Student: The target here is a Thioredoxin family protein from Microbacteriaceae, and the binder is a 71-residue minibinder.
Target sequence: MTRDLTPVPTVEVLHIDECPGWRLAAAGVRLALSNLGRDDVPVGEVLISSADEAAVTAFAGSPTILVNGVDLFPSDGRTADLACRVYRSATGLAPSPGAEQIESALRARL
Starting binder sequence: GRRRRRKFKFRLTPEEREELKEMLKNNRDELVAATGDEELIDKLEAAIENDNDEEINRYLYILFSYYFAAQ

Structure prediction before any mutation:
Amino acid sequence: MTRDLTPVPTVEVLHIDECPGWRLAAAGVRLALSNLGRDDVPVGEVLISSADEAAVTAFAGSPTILVNGVDLFPSDGRTADLACRVYRSATGLAPSPGAEQIESALRARL
Amino acid sequence: GRRRRRKFKFRLTPEEREELKEMLKNNRDELVAATGDEELIDKLEAAIENDNDEEINRYLYILFSYYFAAQ
């Protein structure tokens, strides 16, 4: 057993249930972590149900994926509004990042 | 239950609106095939042209619901 005490990062998927794509984002995060051999990284699905809750996080619309509280896909769109988010994909705009986008971003951040 | 579902908006930057416009133009045949709804595509294009935020949100929500069903 190593004595490395480096904290294990946390991943959170902030979501509003009514917005499309958040379930795919959560599934994509879990798949990406498995592919990276990082099943040790906890994943939370965090419901945002008020503007006050959005305001105390780095929420940028549903879904927002945070690694240690920092947006995995940085944008200038941080918001306290209860809003749905769009992501860029190979074919245009989508309601969630694709699984390969998530894995690539997590590889760079973890 | 009896509670009304809340409606939530997509917040599109001017750049994202332009990207959406290009997506609709460049992928029209695929989008019509995936949704079965050419009128939906026309309405969303018109909403963007008219800067009608309410219509953009309405039709984009519908398109995204079809988009994942077709993937």
């Amino acid at each position: 057993m190593t004595r490395d005490l480096t904290p294990v990062p946390t991943v959170e998927v902030l979501h509003i249930d009514e917005c499309p794509g958040w379930r795919l984002a959560a599934a994509g995060v879990r798949l990406a972590l498995s592919n990276l051999g990082r099943d040790d990284v906890p994943v939370g699905e965090v419901l945002i149900s008020s503007a006050d809750e959005a305001a105390v996080t780095a929420f940028a619309g549903s879904p927002t994926i945070l690694v240690n509280g920092v947006d995995l896909f940085p944008s200038d769109g941080r918001t306290a509004d209860l809003a749905c988010r769009v992501y860029r994909s190979a074919t245009g705009l989508a309601p969630s990042p694709g699984a390969e986008q998530i894995e690539s971003a997590l590889r760079a951040r973890l | 239950g009896r509670r009304r579902r809340r409606k939530f908006k997509f917040r599109l930057t001017p750049e994202e609106r332009e990207e959406l416009k290009e997506m609709l133009k460049n992928n029209r045949d695929e989008l019509v095939a995936a949704t079965g709804d050419e009128e939906l595509i026309d309405k969303l294009e018109a909403a963007i042209e008219n800067d009608n935020d309410e219509e953009i949100n309405r039709y984009l929500y519908i398109l995204f619901s079809y988009y994942f069903a077709a993937q």
What kind of protein is the target, and where does the binder sit on it?

Tutor: Thioredoxin-family proteins share a compact fold, and many carry out thiol-disulfide chemistry. The modelled site is largely nonpolar: the target's Ile16, Pro20, Leu82, Val86, Leu93, Ala94 and Pro95 line it, with charged Glu18, Asp81 and Arg88 among them. The binder meets it with an N-terminal loop, the first helix, and the third helix with the tail after it. Every structure and every better-or-worse call here comes from computation; no measurement has confirmed any of them.

Student: Take the starting design as the baseline. The first mutant has one substitution, lysine 21 to arginine, in the binder's first helix. Lys21 has no steady target contact. Would the mutant beat the baseline at binding?

Tutor: Probably not; the two are predicted to be about even. Arg21 finds no steady contact either, and Phe8 loses its contact with the target's Ile16. The swap keeps the positive charge at a position away from the target, which probably explains the small effect. The baseline stays.

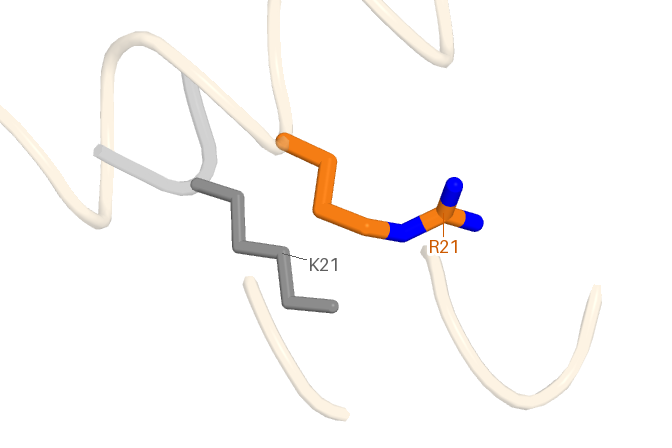
Lysine 21 to arginine, with the old side chain in gray and the new one in orange; no target residue, which would be blue, is close enough to be drawn. Only one of the repeated predictions is pictured each time, with dashes for its possible hydrogen bonds; the description keeps to bonds found in a majority of the models.

Student: The next mutant combines phenylalanine 10 to serine, arginine 11 to asparagine, tyrosine 61 to valine and phenylalanine 68 to isoleucine. Do these favour or disfavour binding?

Tutor: In the baseline, Phe10 lies against the target's Pro20, Cys84 and Val86. Arg11 pairs with Asp81 and covers Ala83, Tyr61 hydrogen-bonds to the backbone of Glu18 and rests on Pro20, and Phe68 meets Leu24 and Pro95. Together the substitutions are predicted to disfavour binding. The model settles on no reliable pose, so there are no new contacts to read. Losing three aromatic rings and a charge at once is a plausible cause, but no single substitution can be blamed.

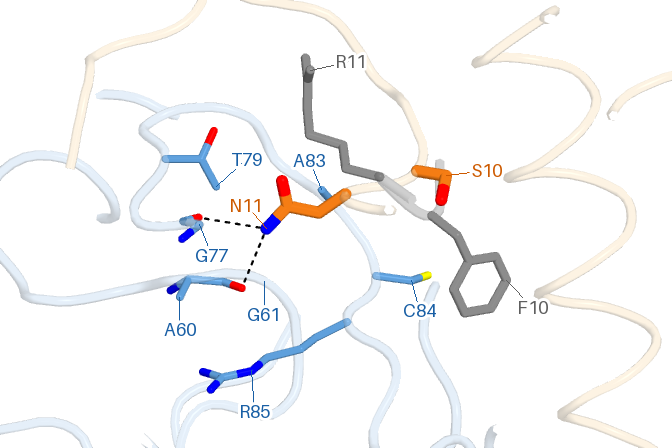
Arginine 11 to asparagine and phenylalanine 10 to serine, near the target's Ala60, Gly61, Gly77, Thr79, Ala83, Cys84 and Arg85.

Student: Still from the starting design: arginine 5 to tyrosine, leucine 20 to methionine and phenylalanine 68 to glutamine. Arg5 only grazes the target's Glu18, Leu20 only grazes Leu93, and Phe68 covers Leu24 and Pro95. Help or hurt?

Tutor: Neither, by prediction; the mutant is about level. Tyr5 has no steady contact, Met20 lies more firmly on Leu93, and Gln68 shifts to Pro20 and Gly21. Tyr67 gains Ala94 and Pro95, and Arg11 gains Gly77, while Glu19 loses Leu93. Gains and losses may simply offset each other. The baseline is unchanged.

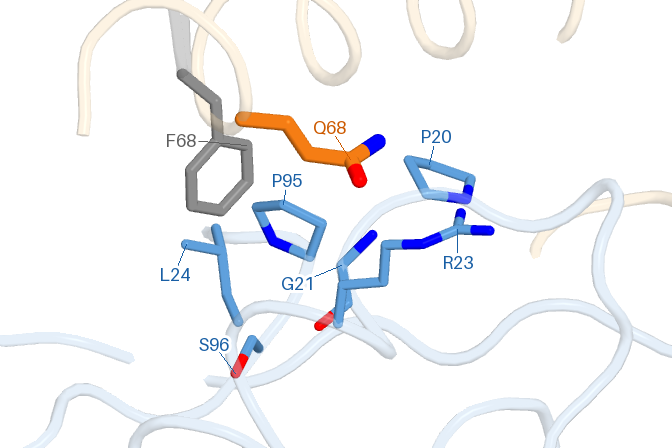
Phenylalanine 68 to glutamine, near the target's Pro20, Gly21, Arg23, Leu24, Pro95 and Ser96.

Student: Now a single substitution, glutamate 16 to isoleucine, at the start of the first helix. Glu16 rests against the target's Val86. Does the mutant gain or lose affinity?

Tutor: It is predicted to gain affinity, and it becomes the new baseline. Ile16 still meets Val86, Leu20 now rests on Leu93, and Arg11 hydrogen-bonds to the backbones of Ala60 and Gly77, though Leu12 loses Val86. A nonpolar side chain probably suits nonpolar Val86 better than a charged one does.

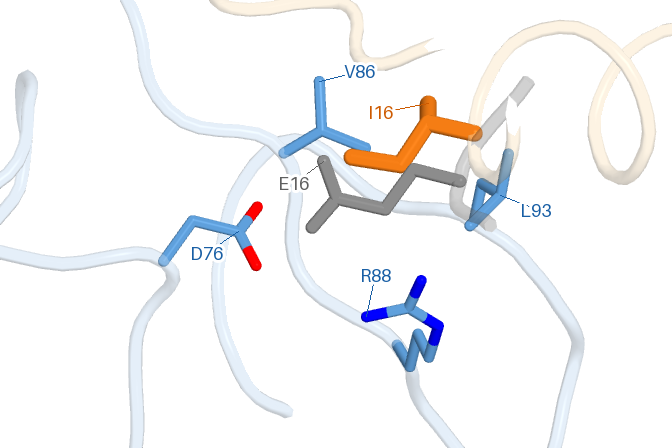
Glutamate 16 to isoleucine, near the target's Asp76, Val86, Arg88 and Leu93.

Student: With Ile16 kept, arginine 6 in the N-terminal loop becomes histidine. Arg6 just brushes the target's Glu18. Would this beat the baseline?

Tutor: Probably not; it is predicted to fall short. His6 brushes Leu82 instead. Histidine carries less positive charge than arginine, so a weaker attraction to acidic Glu18 is a reasonable guess, though both contacts are slight. The substitution is dropped.

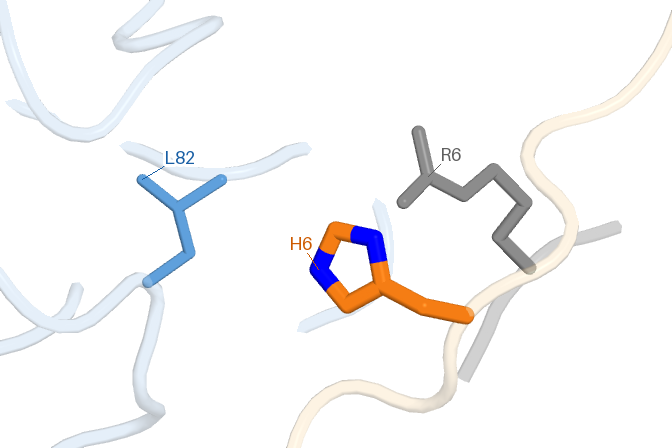
Arginine 6 to histidine, with the old binder laid onto the new pose, near the target's Leu82.

Student: Next, lysine 9 to valine. Lys9 joins the target's Cys84 through a backbone-to-backbone hydrogen bond. Does the change favour or disfavour binding?

Tutor: It is predicted to disfavour binding. Val9 keeps the backbone bond, but neighbouring Phe8 loses Ile16 and Leu82. That loss may contribute, yet the contacts don't fully explain the result. The baseline keeps Lys9.

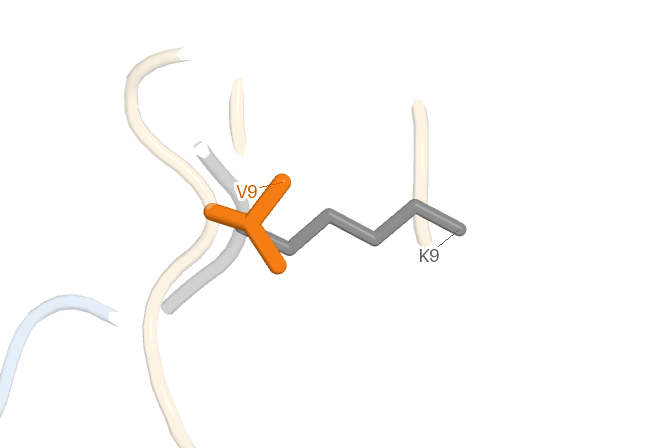
Lysine 9 to valine; no target residue is close enough to be drawn.

Student: Four substitutions come next: arginine 11 to isoleucine, isoleucine 16 to leucine, aspartate 53 to methionine and phenylalanine 68 to arginine. Help or hurt?

Tutor: In the baseline, Arg11 hydrogen-bonds to the backbones of the target's Ala60 and Gly77, covers Thr79 and Ala83, and shares a backbone bond with Cys84. Ile16 meets Val86, Asp53 has no steady contact, and Phe68 rests on Pro95. The set is predicted to help, and all four are carried forward. Ile11 keeps Ala83 and the Cys84 backbone bond, Leu16 turns to Leu93, Met53 stays free of steady contact, and Arg68 only skims Leu24. Ile11 may suit nonpolar Ala83, but the credit belongs to the group.

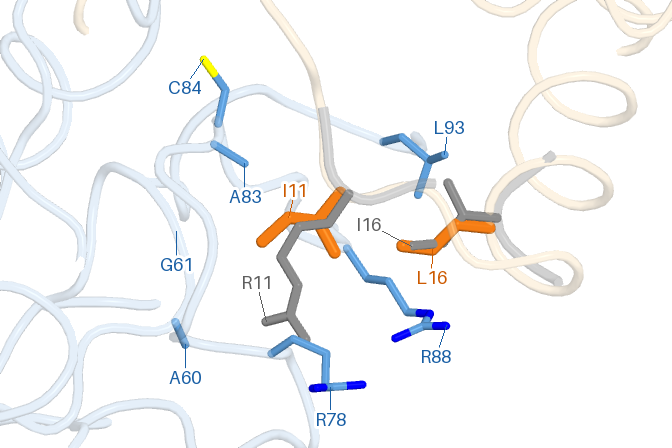
Arginine 11 to isoleucine and isoleucine 16 to leucine, near the target's Ala60, Gly61, Arg78, Ala83, Cys84, Arg88 and Leu93.

Student: On that new baseline, phenylalanine 8 becomes tyrosine, isoleucine 11 glutamine and phenylalanine 64 serine. Phe8 now touches the target's Glu18, Ile11 has the contacts you just gave, and Phe64, in the third helix, covers Pro20, Val86, Leu93, Ala94 and Pro95. Does affinity rise or fall?

Tutor: The mutant is predicted to lose a great deal of affinity, and the model gives no trustworthy pose for it. Serine is small and polar, so it probably cannot cover the nonpolar patch under Phe64. The other two substitutions may share the blame.

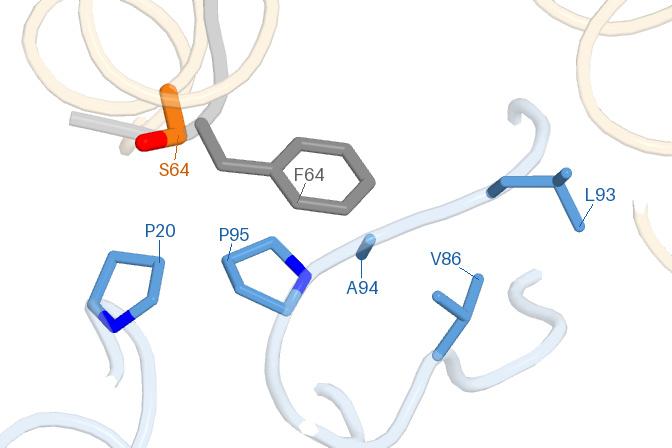
Phenylalanine 64 to serine, with the mutant laid onto the earlier design's pose, near the target's Pro20, Val86, Leu93, Ala94 and Pro95.

Student: Against the same baseline: isoleucine 11 to alanine, glutamate 19 to lysine and phenylalanine 64 to methionine. Glu19 forms a salt bridge with the target's Arg88 and also rests on Leu93. Would this mutant come out ahead?

Tutor: Probably not; it is predicted to fall far short. Again no dependable pose emerges, so the new contacts are unknown. Lys19 would place a positive charge near positive Arg88, a likely problem, but the three substitutions can't be separated.

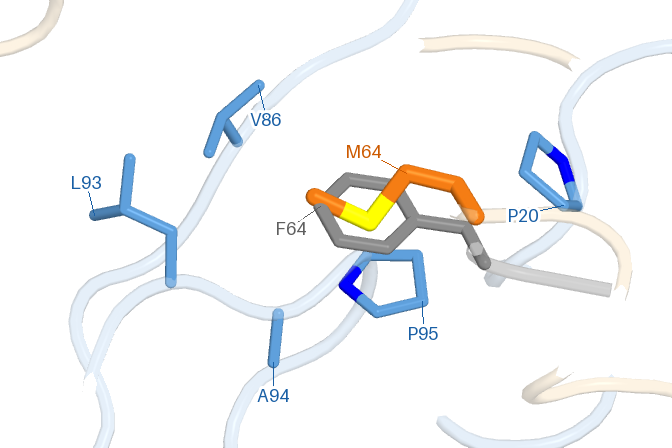
Phenylalanine 64 to methionine, near the target's Pro20, Val86, Leu93, Ala94 and Pro95.

Student: Now tyrosine 61 to histidine alone, in the third helix. Tyr61 rests on the target's Pro20. Does it favour or disfavour binding?

Tutor: It is predicted to do neither. His61 makes only glancing contact with Glu18, Pro20 and Cys84, while Leu16 gains Val86. Both residues are aromatic, which may be why the exchange costs little. Tyr61 stays in the baseline.

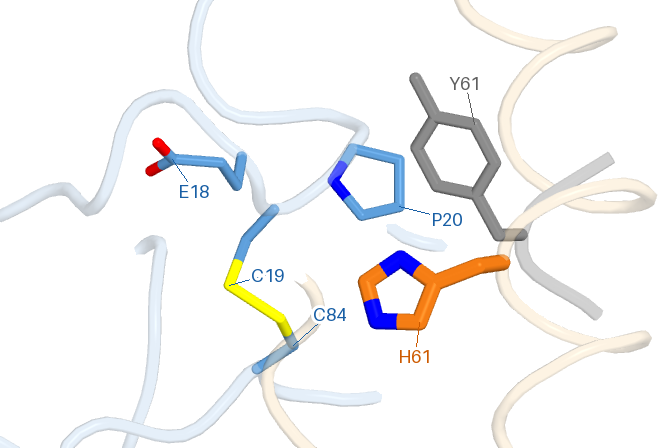
Tyrosine 61 to histidine, near the target's Glu18, Cys19, Pro20 and Cys84.

Student: Three more together: phenylalanine 8 to tyrosine, leucine 16 to glutamate and tyrosine 67 to phenylalanine. Phe8 touches the target's Glu18, Leu16 touches Leu93, and Tyr67 hydrogen-bonds to Leu93's backbone while covering Ala94 and Pro95. Help or hurt?

Tutor: The set is predicted to hurt badly, despite added contacts. Tyr8 reaches Ile16, Glu18 and Leu82. Glu16 meets Val86 and pairs with Arg88. Phe67 keeps Ala94 and Pro95 without the hydrogen bond. Elsewhere, Leu12 gains Val86, Asn27 bonds to the backbone of Thr91, and Arg68 reaches Pro20. Exchanging nonpolar Leu16 for a charged residue is a likely contributor, in line with the earlier gain when Glu16 became isoleucine.

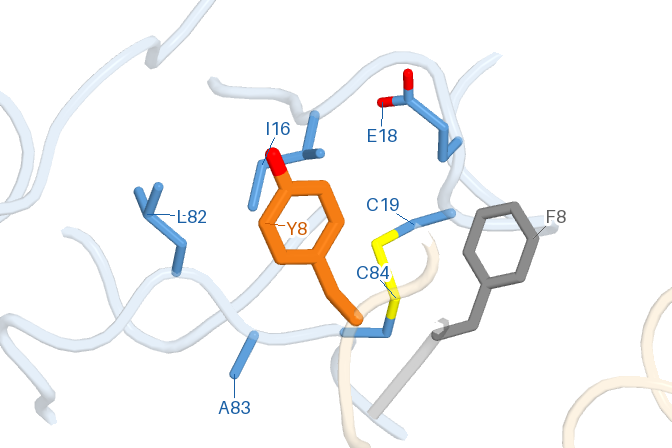
Phenylalanine 8 to tyrosine, near the target's Ile16, Glu18, Cys19, Leu82, Ala83 and Cys84.

Student: What about phenylalanine 8 to valine, leucine 16 to isoleucine and phenylalanine 64 to methionine? The old residues touch what they did before. Does affinity go up or down?

Tutor: Down, by prediction. Val8 touches Glu18 and Cys84, and Ile16 touches Val86 and Leu93, but Met64 keeps only Pro20, Ala94 and Pro95. Losing two aromatic rings is a plausible reason, though the substitutions come as a set. The baseline holds.

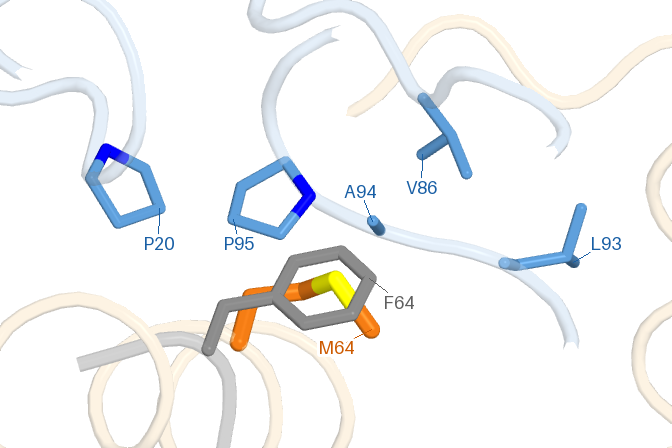
Phenylalanine 64 to methionine, near the target's Pro20, Val86, Leu93, Ala94 and Pro95.

Student: Then a lone substitution in a loop, asparagine 52 to aspartate. Asn52 has no steady target contact. Would it beat the baseline?

Tutor: Probably not; they are predicted to be about even. Asp52 has no steady contact either, so the added negative charge probably sits too far from the target to matter much. Asn52 remains.

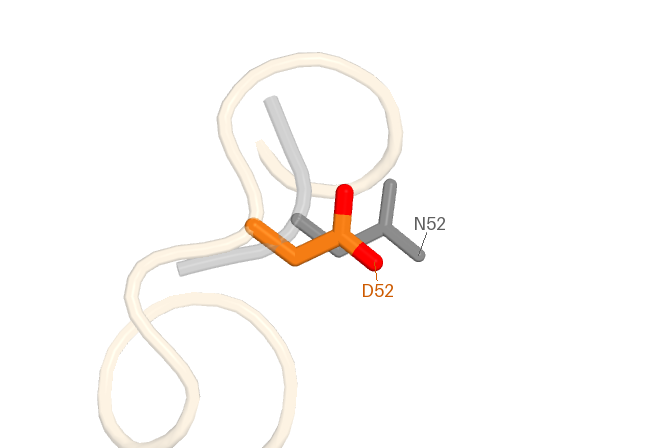
Asparagine 52 to aspartate; no target residue is close enough to be drawn.

Student: Another single change: leucine 20 to isoleucine, in the first helix. Leu20 rests on the target's Leu93. Is that favourable?

Tutor: No; it is predicted to disfavour binding strongly. Yet Ile20 still rests on Leu93, and Leu16 even gains Val86. The contacts don't explain so large a drop. Isoleucine is the same size but differently branched, so fit may matter here, but that is only a guess.

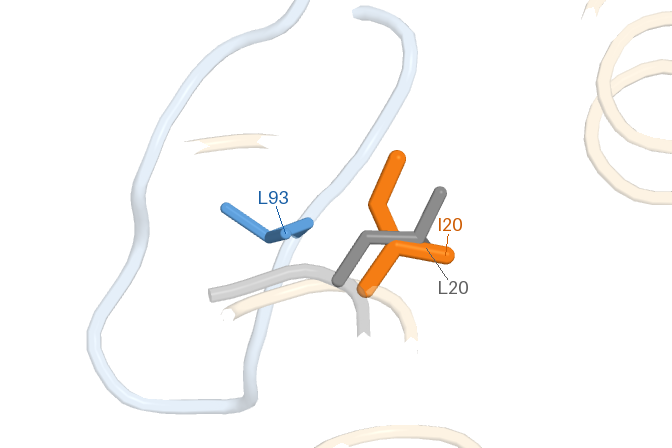
Leucine 20 to isoleucine, near the target's Leu93.

Student: Next: phenylalanine 8 to tyrosine, methionine 23 to isoleucine and alanine 70 to valine. Phe8 touches the target's Glu18, Met23 covers Gly92 and Leu93, and Ala70, in the tail, touches nothing steadily. Help or hurt?

Tutor: Hurt, by prediction. Tyr8 reaches Ile16, Glu18 and Leu82, Ile23 keeps both of Met23's contacts, and Val70 still lacks a steady one. Nothing in those contacts accounts for the decline, and no one substitution can be singled out. All three are dropped.

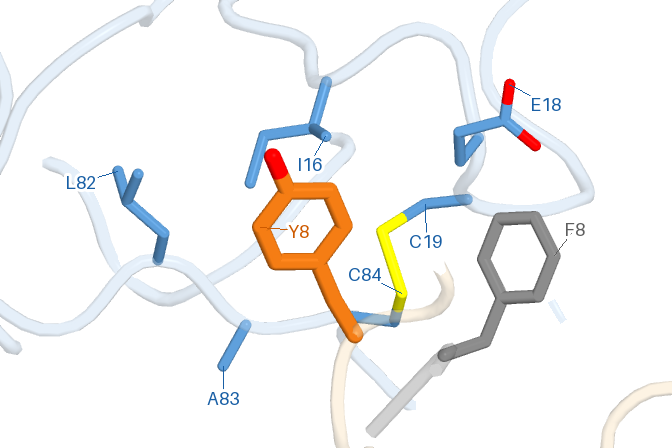
Phenylalanine 8 to tyrosine, near the target's Ile16, Glu18, Cys19, Leu82, Ala83 and Cys84.

Student: Consider isoleucine 11 to valine, leucine 16 to isoleucine and phenylalanine 64 to leucine. Ile11 covers the target's Ala83 and shares the Cys84 backbone bond, Leu16 meets Leu93, and Phe64 has its five contacts. Is affinity gained or lost?

Tutor: Much is lost, by prediction. Val11 keeps the backbone bond but moves to Gly77. Ile16 touches Val86 and Leu93. Leu64 gives up Pro20 and Leu93, and Phe10 also loses Pro20. Lys9 gains a salt bridge with Asp81, evidently not enough to compensate. Leucine lacks Phe64's aromatic ring, a likely part of the loss.

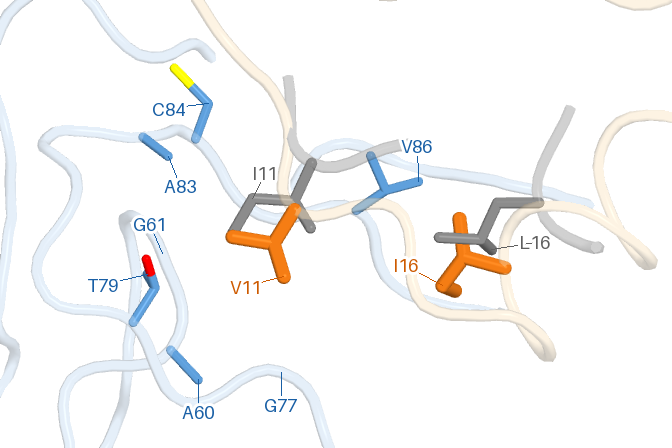
Isoleucine 11 to valine and leucine 16 to isoleucine, near the target's Ala60, Gly61, Gly77, Thr79, Ala83, Cys84 and Val86.

Student: And arginine 68 to lysine alone? Arg68 merely skims the target's Leu24. Would the mutant win?

Tutor: Probably not; it is predicted to be about even. Lys68 has no steady contact. The charge is kept and little contact was there to lose, which probably explains the tie. Arg68 stays.

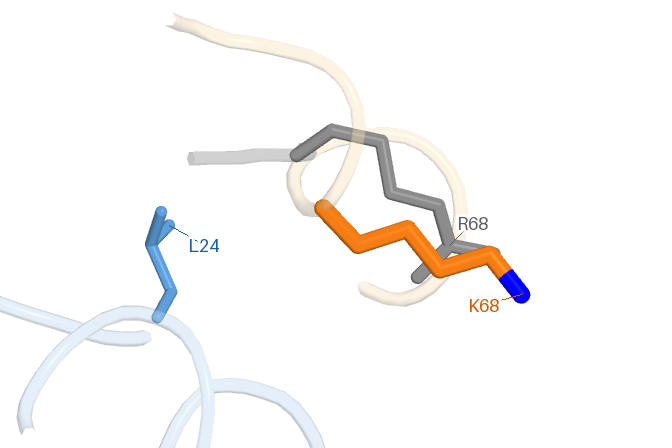
Arginine 68 to lysine, near the target's Leu24.

Student: Next come lysine 9 to glutamate, tyrosine 67 to arginine and alanine 70 to isoleucine. Lys9 has its backbone bond to the target's Cys84, Tyr67 bonds to Leu93's backbone and covers Ala94 and Pro95, and Ala70 has no steady contact. Do they favour binding?

Tutor: Together they are predicted to favour it, and all three are carried forward. Glu9 keeps the backbone bond, Arg67 gives up Tyr67's contacts for Leu24, and Ile70 now rests on Pro95. A larger nonpolar residue against Pro95 may help, but the three aren't tested apart.

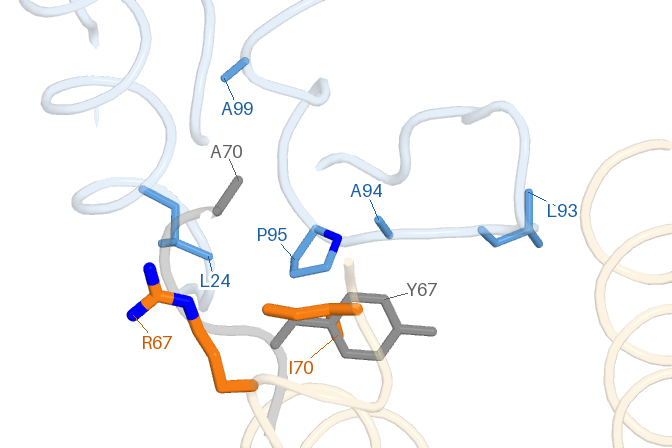
Tyrosine 67 to arginine and alanine 70 to isoleucine, near the target's Leu24, Leu93, Ala94, Pro95 and Ala99.

Student: Which design is best overall, then?

Tutor: That last mutant is, and it is predicted to bind far better than the starting design. It carries Glu9, Ile11, Leu16, Met53, Arg67, Arg68 and Ile70.
Final binder sequence: GRRRRRKFEFILTPELREELKEMLKNNRDELVAATGDEELIDKLEAAIENDNMEEINRYLYILFSYRRAIQ

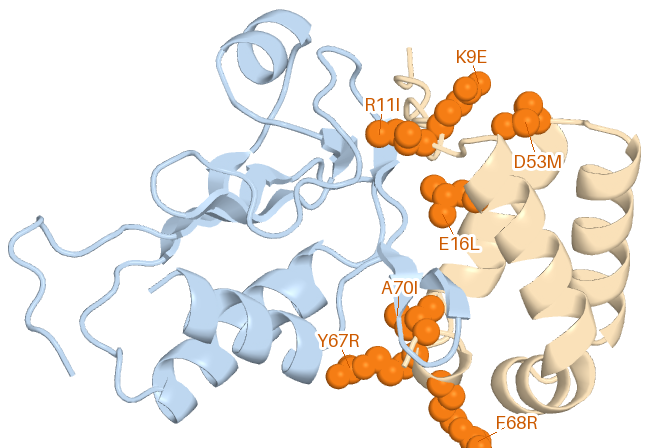
The whole final complex, with the target in pale blue, the binder in pale orange, and the side chains that differ from the start as orange spheres.

Student: So what does this target want from a binder?

Tutor: The predictions favor a mostly nonpolar surface with a few well-placed charges. In the N-terminal loop, Phe8 and Phe10 cover the target's Ile16, Leu82, Pro20 and Val86; every mutant that replaces either one does worse, though always with other changes. Position 11 does best with isoleucine beside Ala83, again judged only in combinations. Position 9 bonds through its backbone, yet its side chain still matters: valine alone is worse, while glutamate appears in a winning set. Arg6 is better kept than turned into histidine.

In the first helix, position 16 wants a nonpolar residue, the clearest lesson because glutamate to isoleucine wins alone. Leu20 should not become isoleucine. Met23 covers Gly92 and Leu93, and Glu19 suits Arg88, so a positive charge there looks risky.

In the third helix, Phe64 is the broad aromatic anchor; serine, methionine and leucine all appear in losing sets. Tyr61 tolerates histidine. In the tail, isoleucine at 70 looks promising against Pro95, and arginine at 67 is acceptable in the same set. Like-for-like changes at 21 and 68, or asparagine to aspartate at 52, promise little. Above all, avoid small or polar replacements for the large nonpolar residues, and don't judge by contacts alone: some mutants keep or add them and are still predicted to bind worse.